Side-chain replacements in a nanobody against a carrier domain-containing protein

The target is a carrier domain-containing protein from Actinomycetes.

Target sequence: MSAESTTREQIASVTAEYLATELKISADGISGADALRDLPGADSMKLLRVVSKLERQWDVEFEDEAIFAVKTVDELVALVEKSVGGDLAKS

Starting nanobody: EVQLVESGGGLVKPGGSLRLSCAASGFTLGEYLSFWFRQAPGKEREFVSAITPLGGTFYADSVKGRFTISRDNAKNSLYLQMNSLRAEDTAVYYCVTSLEDGDPTYDYWGQGTLVTVSS

In silico complex, binder last:
């Protein structure tokens, strides 16, 4: 399991770091099951800053509807993983 | 010196359109995450729209399909095209740019431009 597992782990780690930095909380305290809106200090501006950092990290562009359908940390990681694997669709 | 200057606000009838502009100086706008926020009388500031350096655009549910954010890198300017305006869109609209991700001391806010939607 392989390169996909490693990439998913990298995406999860980076996502948790970006959330932790933006929200001023510990990355170790962020669980994949956590609802993004329930994380301490979360608001639209802070979460969109994290989204912008994730776009830059892997040079992907997320769809508005896809991002706003994401509810949990794991769902955000899954969206990033999907976008990294299929980025050519954003032309 | 970093500046964001909004313009284009005014009085408009329901169903009308208005285009807001935000001229940026002191930095390259297209390298950073930019937002439109608004604040109606007696309410908290509300996210309206955002555009990322890569061109991804995002909208609050209340404005989707009616508002369009855009950026003109040659003019170093951010825009908000507002169509099908409603009384509930009445607010001061702010241009906001985050120059240092993860550090709110580098979130720069313009002075705001007032949009009034009334008969």
């Amino acid at each position: 399991m392989s390169a996909e597992s490693t990439t998913r782990e990298q995406i999860a780690s980076v996502t948790a770091e970006y959330l932790a930095t933006e929200l001023k909380i510990s990355a170790d305290g962020i669980s994949g099951a956590d609802a993004l809106r329930d994380l301490p200090g979360a608001d639209s501006m802070k979460l969109l800053r994290v989204v912008s950092k994730l776009e830059r990290q892997w040079d992907v562009e997320f769809e508005d509807e896809a991002i706003f359908a994401v509810k949990t940390v794991d769902e955000l990681v899954a969206l990033v993983e999907k976008s990294v694997g299929g980025d050519l669709a954003k032309s | 010196e970093v500046q964001l200057v909004e313009s284009g606000g005014g009085l408009v009838k329901p169903g009308g359109s208005l285009r807001l502009s935000c001229a940026a100086s002191g930095f390259t706008l297209g390298e950073y995450l930019s937002f439109w926020f608004r604040q109606a009388p007696g309410k908290e500031r509300e996210f309206v729209s955002a555009i990322t350096p890569l061109g991804g655009t995002f909208y609050a549910d209340s404005v989707k399909g009616r508002f369009t954010i855009s950026r003109d890198n040659a003019k170093n300017s951010l825009y908000l095209q507002m169509n099908s305006l409603r009384a509930e869109d009445t607010a001061v609209y702010y241009c906001v740019t985050s120059l240092e991700d993860g550090d709110p001391t580098y979130d720069y806010w313009g002075q705001g431009t007032l949009v009034t939607v009334s008969s």

Every structure here is computed, and every outcome reflects a prediction model's score for the interface rather than a measurement.

Mutant 1. Asp107 to Gly, in the nanobody's CDR3, scores far below the starting design, our first incumbent. The aspartate lies against target Met45 and forms a salt bridge with target Arg49; with glycine, the model cannot place the nanobody reliably. Losing the side chain may remove support at the interface, loosen the loop, or both.

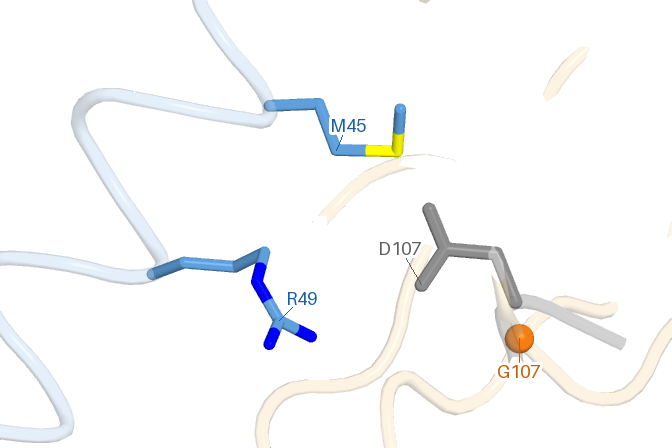
Asp107 to Gly beside target Met45 and Arg49, with the old side chain gray, the new residue orange and the target's residues blue. The close-ups each come from a single predicted structure, whose polar contacts are dashed; the description keeps to bonds found in a majority of the models.

Mutant 2. With Asp107 to Leu, predicted binding is essentially unchanged, and the incumbent stays. Leucine keeps the contact with target Met45 but gives up the salt bridge, while nanobody Pro53 comes against target Arg56. The negative charge therefore seems dispensable, and glycine's problem is more likely its flexibility or lack of bulk.

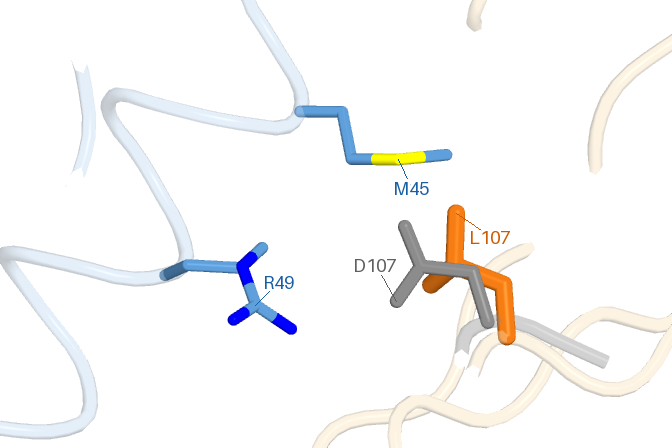
Asp107 to Leu, with target Met45 and Arg49.

Mutant 3. Leu33 to Val in CDR1, together with Asp101 to Arg in CDR3, reduces predicted binding. In the incumbent, Leu33 rests on target Arg49 and Ser52, and Asp101 touches target Lys53 and pairs with target Arg56. The mutant has no dependable docking geometry. An arginine could be repelled by those basic neighbors, but neither replacement can be singled out.

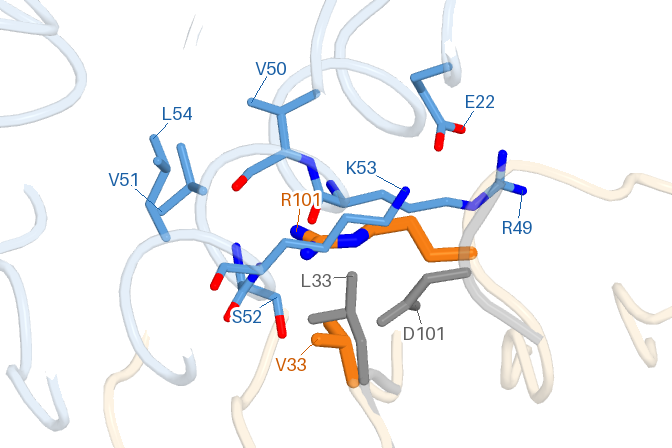
Leu33 to Val and Asp101 to Arg, overlaid on the earlier pose near target Glu22, Arg49, Ser52 and Lys53.

Mutant 4. Thr57 to Arg, in CDR2, scores about level with the incumbent and is not kept. Threonine only grazes target Asp64, whereas arginine lies against it, and nanobody Leu33 gains contact with target Leu48. Opposite charges are now neighbors, but no salt bridge appears between them, and the extra contact brings no evident benefit.

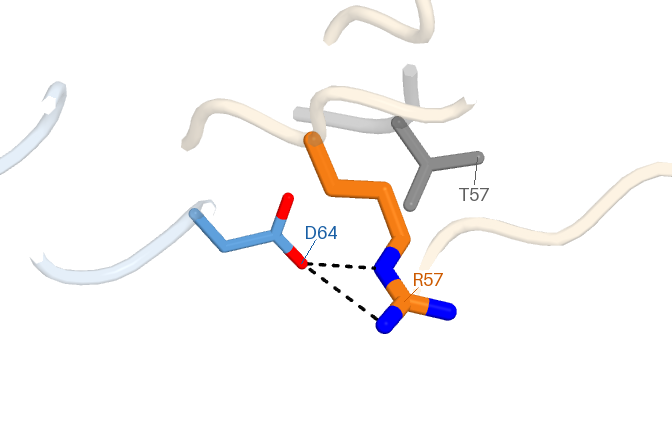
Thr57 to Arg beside target Asp64.

Mutant 5. Changing Gly102 to Gln in CDR3 makes no real difference to the score, so glycine remains. A hydrogen bond from the glycine backbone to target Glu22 gives way to packing against target Thr21. The two contacts may be of similar worth, or neither may matter much.

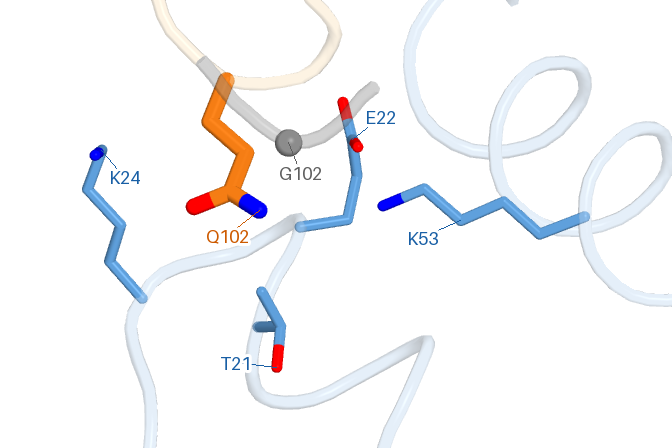
Gly102 to Gln among target Thr21, Glu22, Lys24 and Lys53.

Mutant 6. Two CDR1 replacements, Glu31 to Asp and Phe35 to Tyr, give a design that is inferior by the score. Beforehand, Glu31 just brushes target Arg56, while Phe35 sits on target Met45 and Leu48. Afterward, the complex is too uncertain to read. A hydroxyl may be unwelcome against that nonpolar patch, although this pair alone cannot show it.

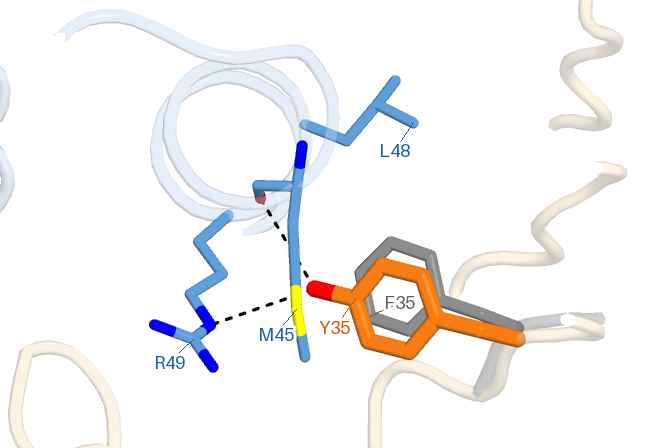
Phe35 to Tyr, with target Met45, Leu48 and Arg49.

Mutant 7. Asp101 to Glu leaves predicted binding about where it was and is not adopted. The longer acid still touches target Lys53 but no longer forms the salt bridge with target Arg56. That ion pair apparently contributes little, as is common where water competes for surface charges.

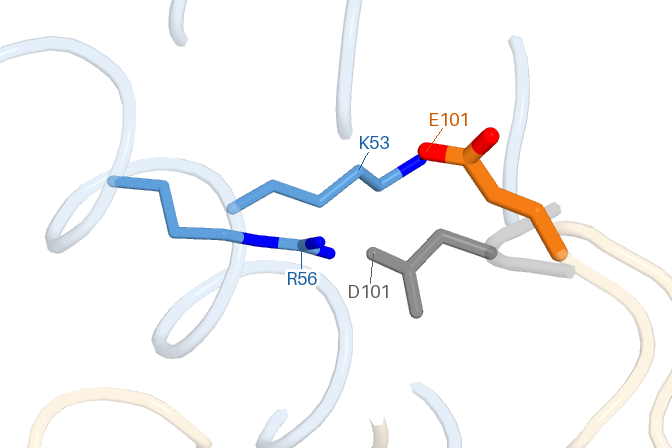
Asp101 to Glu, with target Lys53 and Arg56.

Mutant 8. Leu33 to Asn scores below the incumbent. Leucine lies against target Arg49 and Ser52, and with asparagine the model finds no convincing arrangement of the two proteins. Since these side chains are similar in size, the likely problem is polarity: an amide is costly to take out of water unless it finds hydrogen-bond partners.

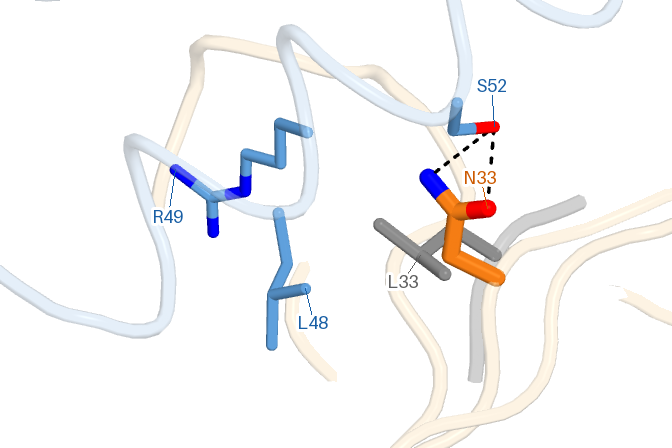
Leu33 to Asn, facing target Leu48, Arg49 and Ser52.

Mutant 9. For Tyr59 to Trp, in CDR2, the score is about the same, and tyrosine stays. The backbone hydrogen bond to target Asp64 is replaced by packing against target Asp64 and Phe68. Elsewhere, nanobody Leu33 reaches target Leu48, and nanobody Asp101 loses its salt bridge with target Arg56. The larger ring rearranges contacts without a net gain.

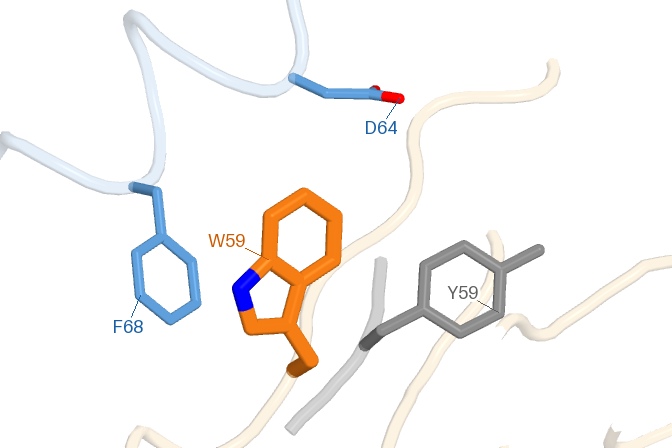
Tyr59 to Trp beside target Asp64 and Phe68.

Mutant 10. Predicted binding is reduced by Leu33 to Trp. Where leucine fits against target Arg49 and Ser52, tryptophan yields no trustworthy placement. The indole is plausibly too large for the space against this helix, which suggests that hydrophobic character alone is not enough here.

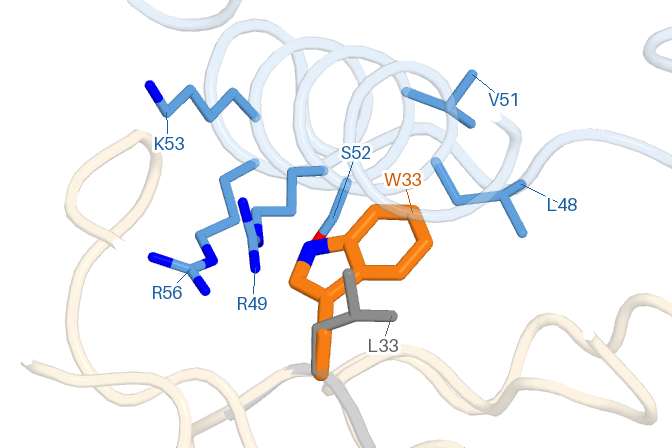
Leu33 to Trp, overlaid on the earlier pose near target Leu48, Arg49, Ser52 and Arg56.

Mutant 11. Leu54 to Val, in CDR2, scores above the incumbent and takes its place. Both side chains lie against target Glu55, but valine trades leucine's contact with target Asp59 for one with target Glu61. The shorter, branched residue may sit more comfortably where the target's helix runs into a loop.

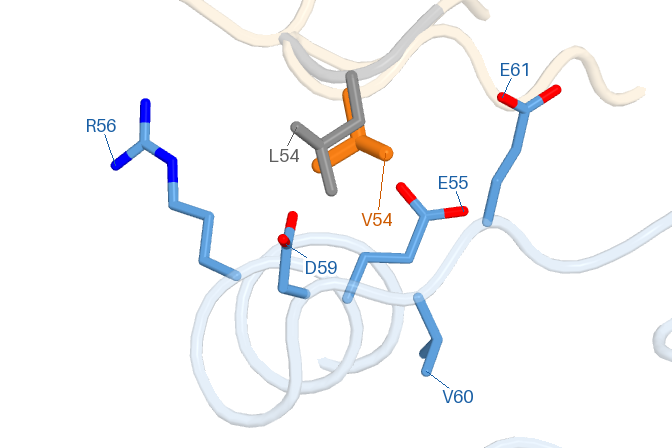
Leu54 to Val, with target Glu55, Arg56, Asp59 and Glu61.

Mutant 12. With Leu33 to Ile, predicted binding is improved, and the new incumbent carries both Ile33 and Val54. Isoleucine retains the contacts with target Arg49 and Ser52 and adds target Leu48, while nanobody Val54 gains target Arg56. Contact with Leu48 also appears in mutants 4 and 9 without benefit, so the gain may owe more to how isoleucine's branched shape fits the helix.

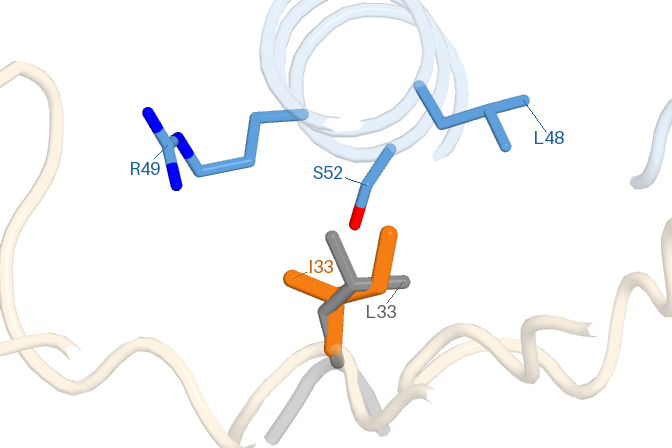
Leu33 to Ile, facing target Leu48, Arg49 and Ser52.

Mutant 13. Combining Val54 to Lys with Thr57 to Tyr gives a score far below the incumbent's. Lysine keeps the contact with target Glu55 and forms a salt bridge with target Asp59, but loses valine's packing against target Arg56 and Glu61. Tyrosine, like threonine, hardly reaches target Asp64. The contacts cast suspicion on the lysine without isolating it, and they show that a new salt bridge is no guarantee of a better design.

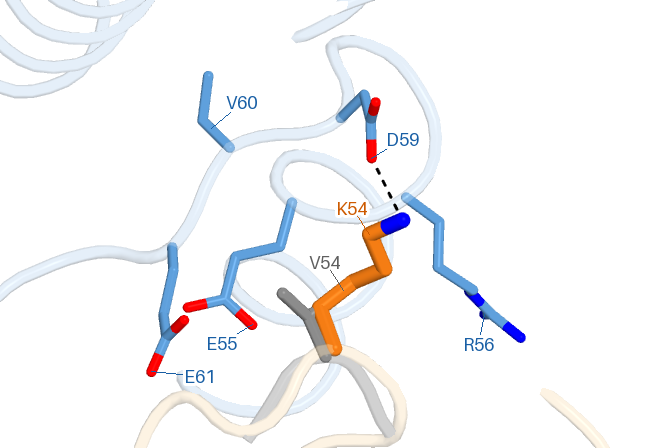
Val54 to Lys, with target Glu55, Arg56, Asp59 and Glu61.

Mutant 14. Phe58 to Met in CDR2, paired with Asp107 to Gly, sharply reduces predicted binding. Phe58 normally nestles among target Leu48, Val51, Asp64, Ile67 and Phe68, while Asp107 meets target Met45 and Arg49. No reliable complex emerges for the mutant. Because Gly107 alone is very damaging in mutant 1, we cannot tell what methionine contributes.

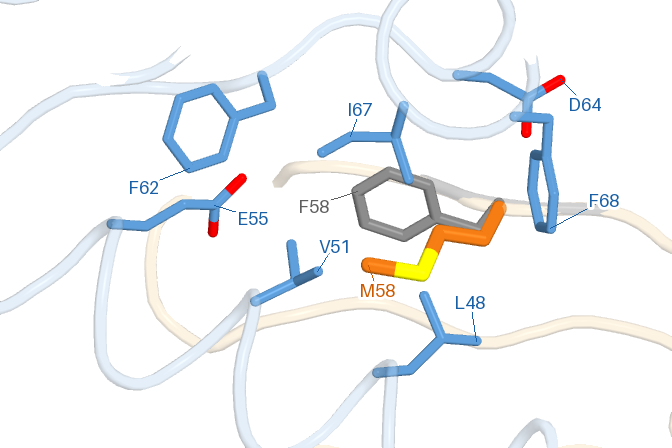
Phe58 to Met, overlaid on the earlier pose among target Leu48, Val51, Asp64, Ile67 and Phe68.

Mutant 15. Gly56 to Ser, in CDR2, roughly ties with the incumbent and is not carried forward. Glycine only skims target Glu55, Glu61 and Phe62, whereas serine forms hydrogen bonds to that Glu55 and to the Phe62 backbone. Meanwhile, nanobody Val54 loses contact with target Arg56. The new bonds may merely repay that loss and the cost of displacing water.

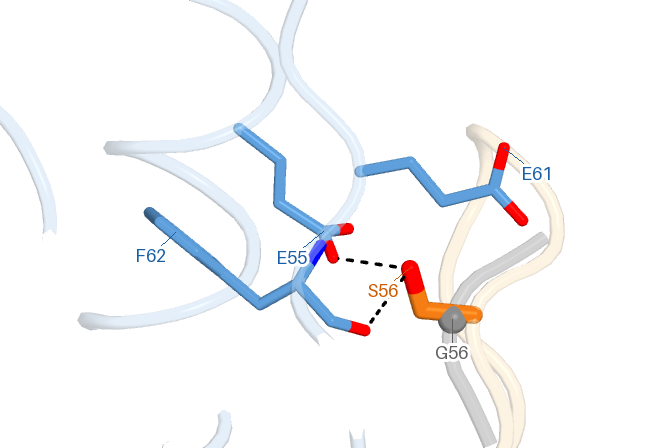
Gly56 to Ser near target Glu55, Glu61 and Phe62.

Mutant 16. On its own, Glu31 to Asp leaves predicted binding practically unchanged, and glutamate is retained. Either residue now forms a hydrogen bond to target Arg56 through its backbone, so side-chain length seems unimportant, although nanobody Val54 loses its contact with that arginine. The result points toward Phe35 to Tyr as the harmful part of mutant 6, with the caution that the incumbent has since changed.

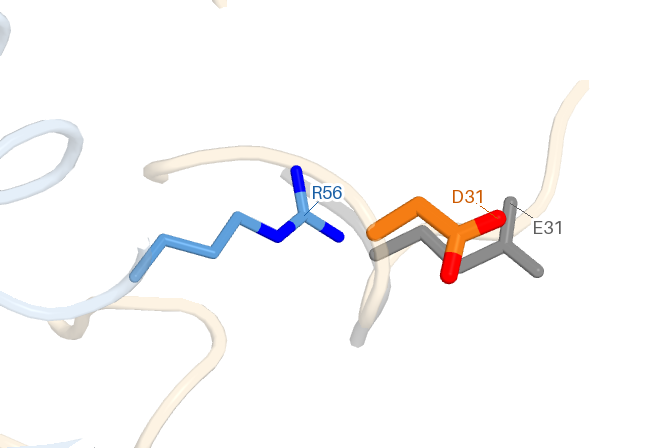
Glu31 to Asp beside target Arg56.

Mutant 17. Gly55 to Asn in CDR2, with Gly102 to Glu in CDR3, is inferior by the score. Position 55 makes only glancing contact with target Glu61, before and after. Gly102 now just brushes target Glu22 and Lys24, while its replacement lies against target Thr21 and pairs with target Lys53. Nanobody Val54 loses target Arg56, but it also does so in the two preceding mutants at no clear cost. The contacts do not explain this decline.

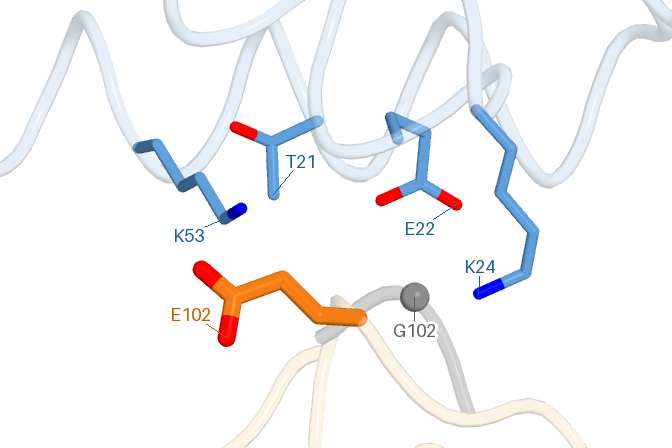
Gly102 to Glu among target Thr21, Glu22, Lys24 and Lys53.

Mutant 18. Phe58 to Trp falls far below the incumbent in score. Tryptophan touches all of phenylalanine's partners and adds target Ser52 and Glu55. However, nanobody Phe47 loses contact with target Ser44, and nanobody Val54 with target Glu61. The bigger ring probably overfills its site and shifts the surrounding interface.

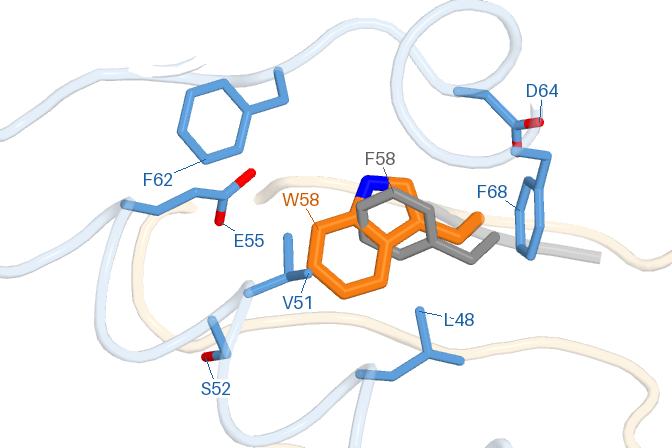
Phe58 to Trp among target Leu48, Val51, Ser52, Glu55, Asp64 and Phe68.

Mutant 19. Tyr106 to Thr and Asp107 to Asn, both in CDR3, are together superior by the score, and both are kept. Position 106 has no consistent contact with the target in either form. At 107, a hydrogen bond to target Arg49 replaces the salt bridge and the packing against target Met45. These contacts do not obviously account for the gain, and either replacement could be responsible.

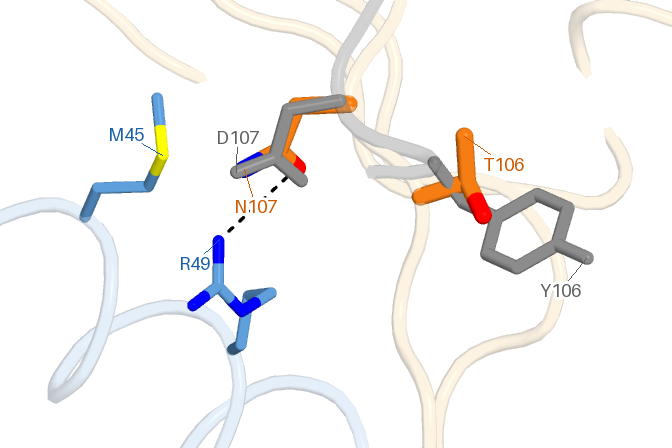
Tyr106 to Thr and Asp107 to Asn, with target Met45 and Arg49.

The best design overall is mutant 19, which carries Leu33 to Ile, Leu54 to Val, Tyr106 to Thr and Asp107 to Asn. It scores far above the start, and its interface is predicted with confidence.

Final nanobody: EVQLVESGGGLVKPGGSLRLSCAASGFTLGEYISFWFRQAPGKEREFVSAITPVGGTFYADSVKGRFTISRDNAKNSLYLQMNSLRAEDTAVYYCVTSLEDGDPTTNYWGQGTLVTVSS

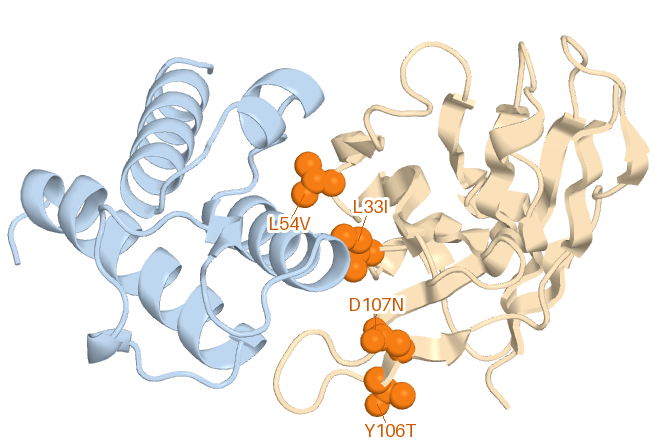
The whole final complex, with the target pale blue, the nanobody pale orange and the side chains that differ from the start as orange spheres.

What does this target want from a binder? The predictions favor a closely fitted nonpolar face against its helices. Nanobody Phe35 and the framework residues Phe37 and Phe47 together cover target Ser44, Met45 and Leu48, while nanobody Phe58 sits among target Leu48, Val51, Ile67 and Phe68. The clearest individual gains come from compact, beta-branched side chains: isoleucine at nanobody position 33 and valine at 54.

Polar contacts surround that face. Nanobody Thr52 forms a hydrogen bond to target Glu55, the backbones of nanobody Glu31 and Tyr59 bond to target Arg56 and Asp64 respectively, and nanobody Lys64 pairs with target Asp64. Nanobody Ser98 and Asn107 meet target Arg49. Position 107 appears to need a side chain but not a charge, and the favored version is asparagine accompanied by Thr106.

The predictions argue against glycine at nanobody position 107, tryptophan at 33 or 58, and asparagine at 33. Tyrosine at 35 and lysine at 54 are also suspect, though each appears only in a pair. Extra hydrogen bonds and salt bridges around the edge come with no better score in these mutants, so the predictions favor refining the shape of the nonpolar contacts first.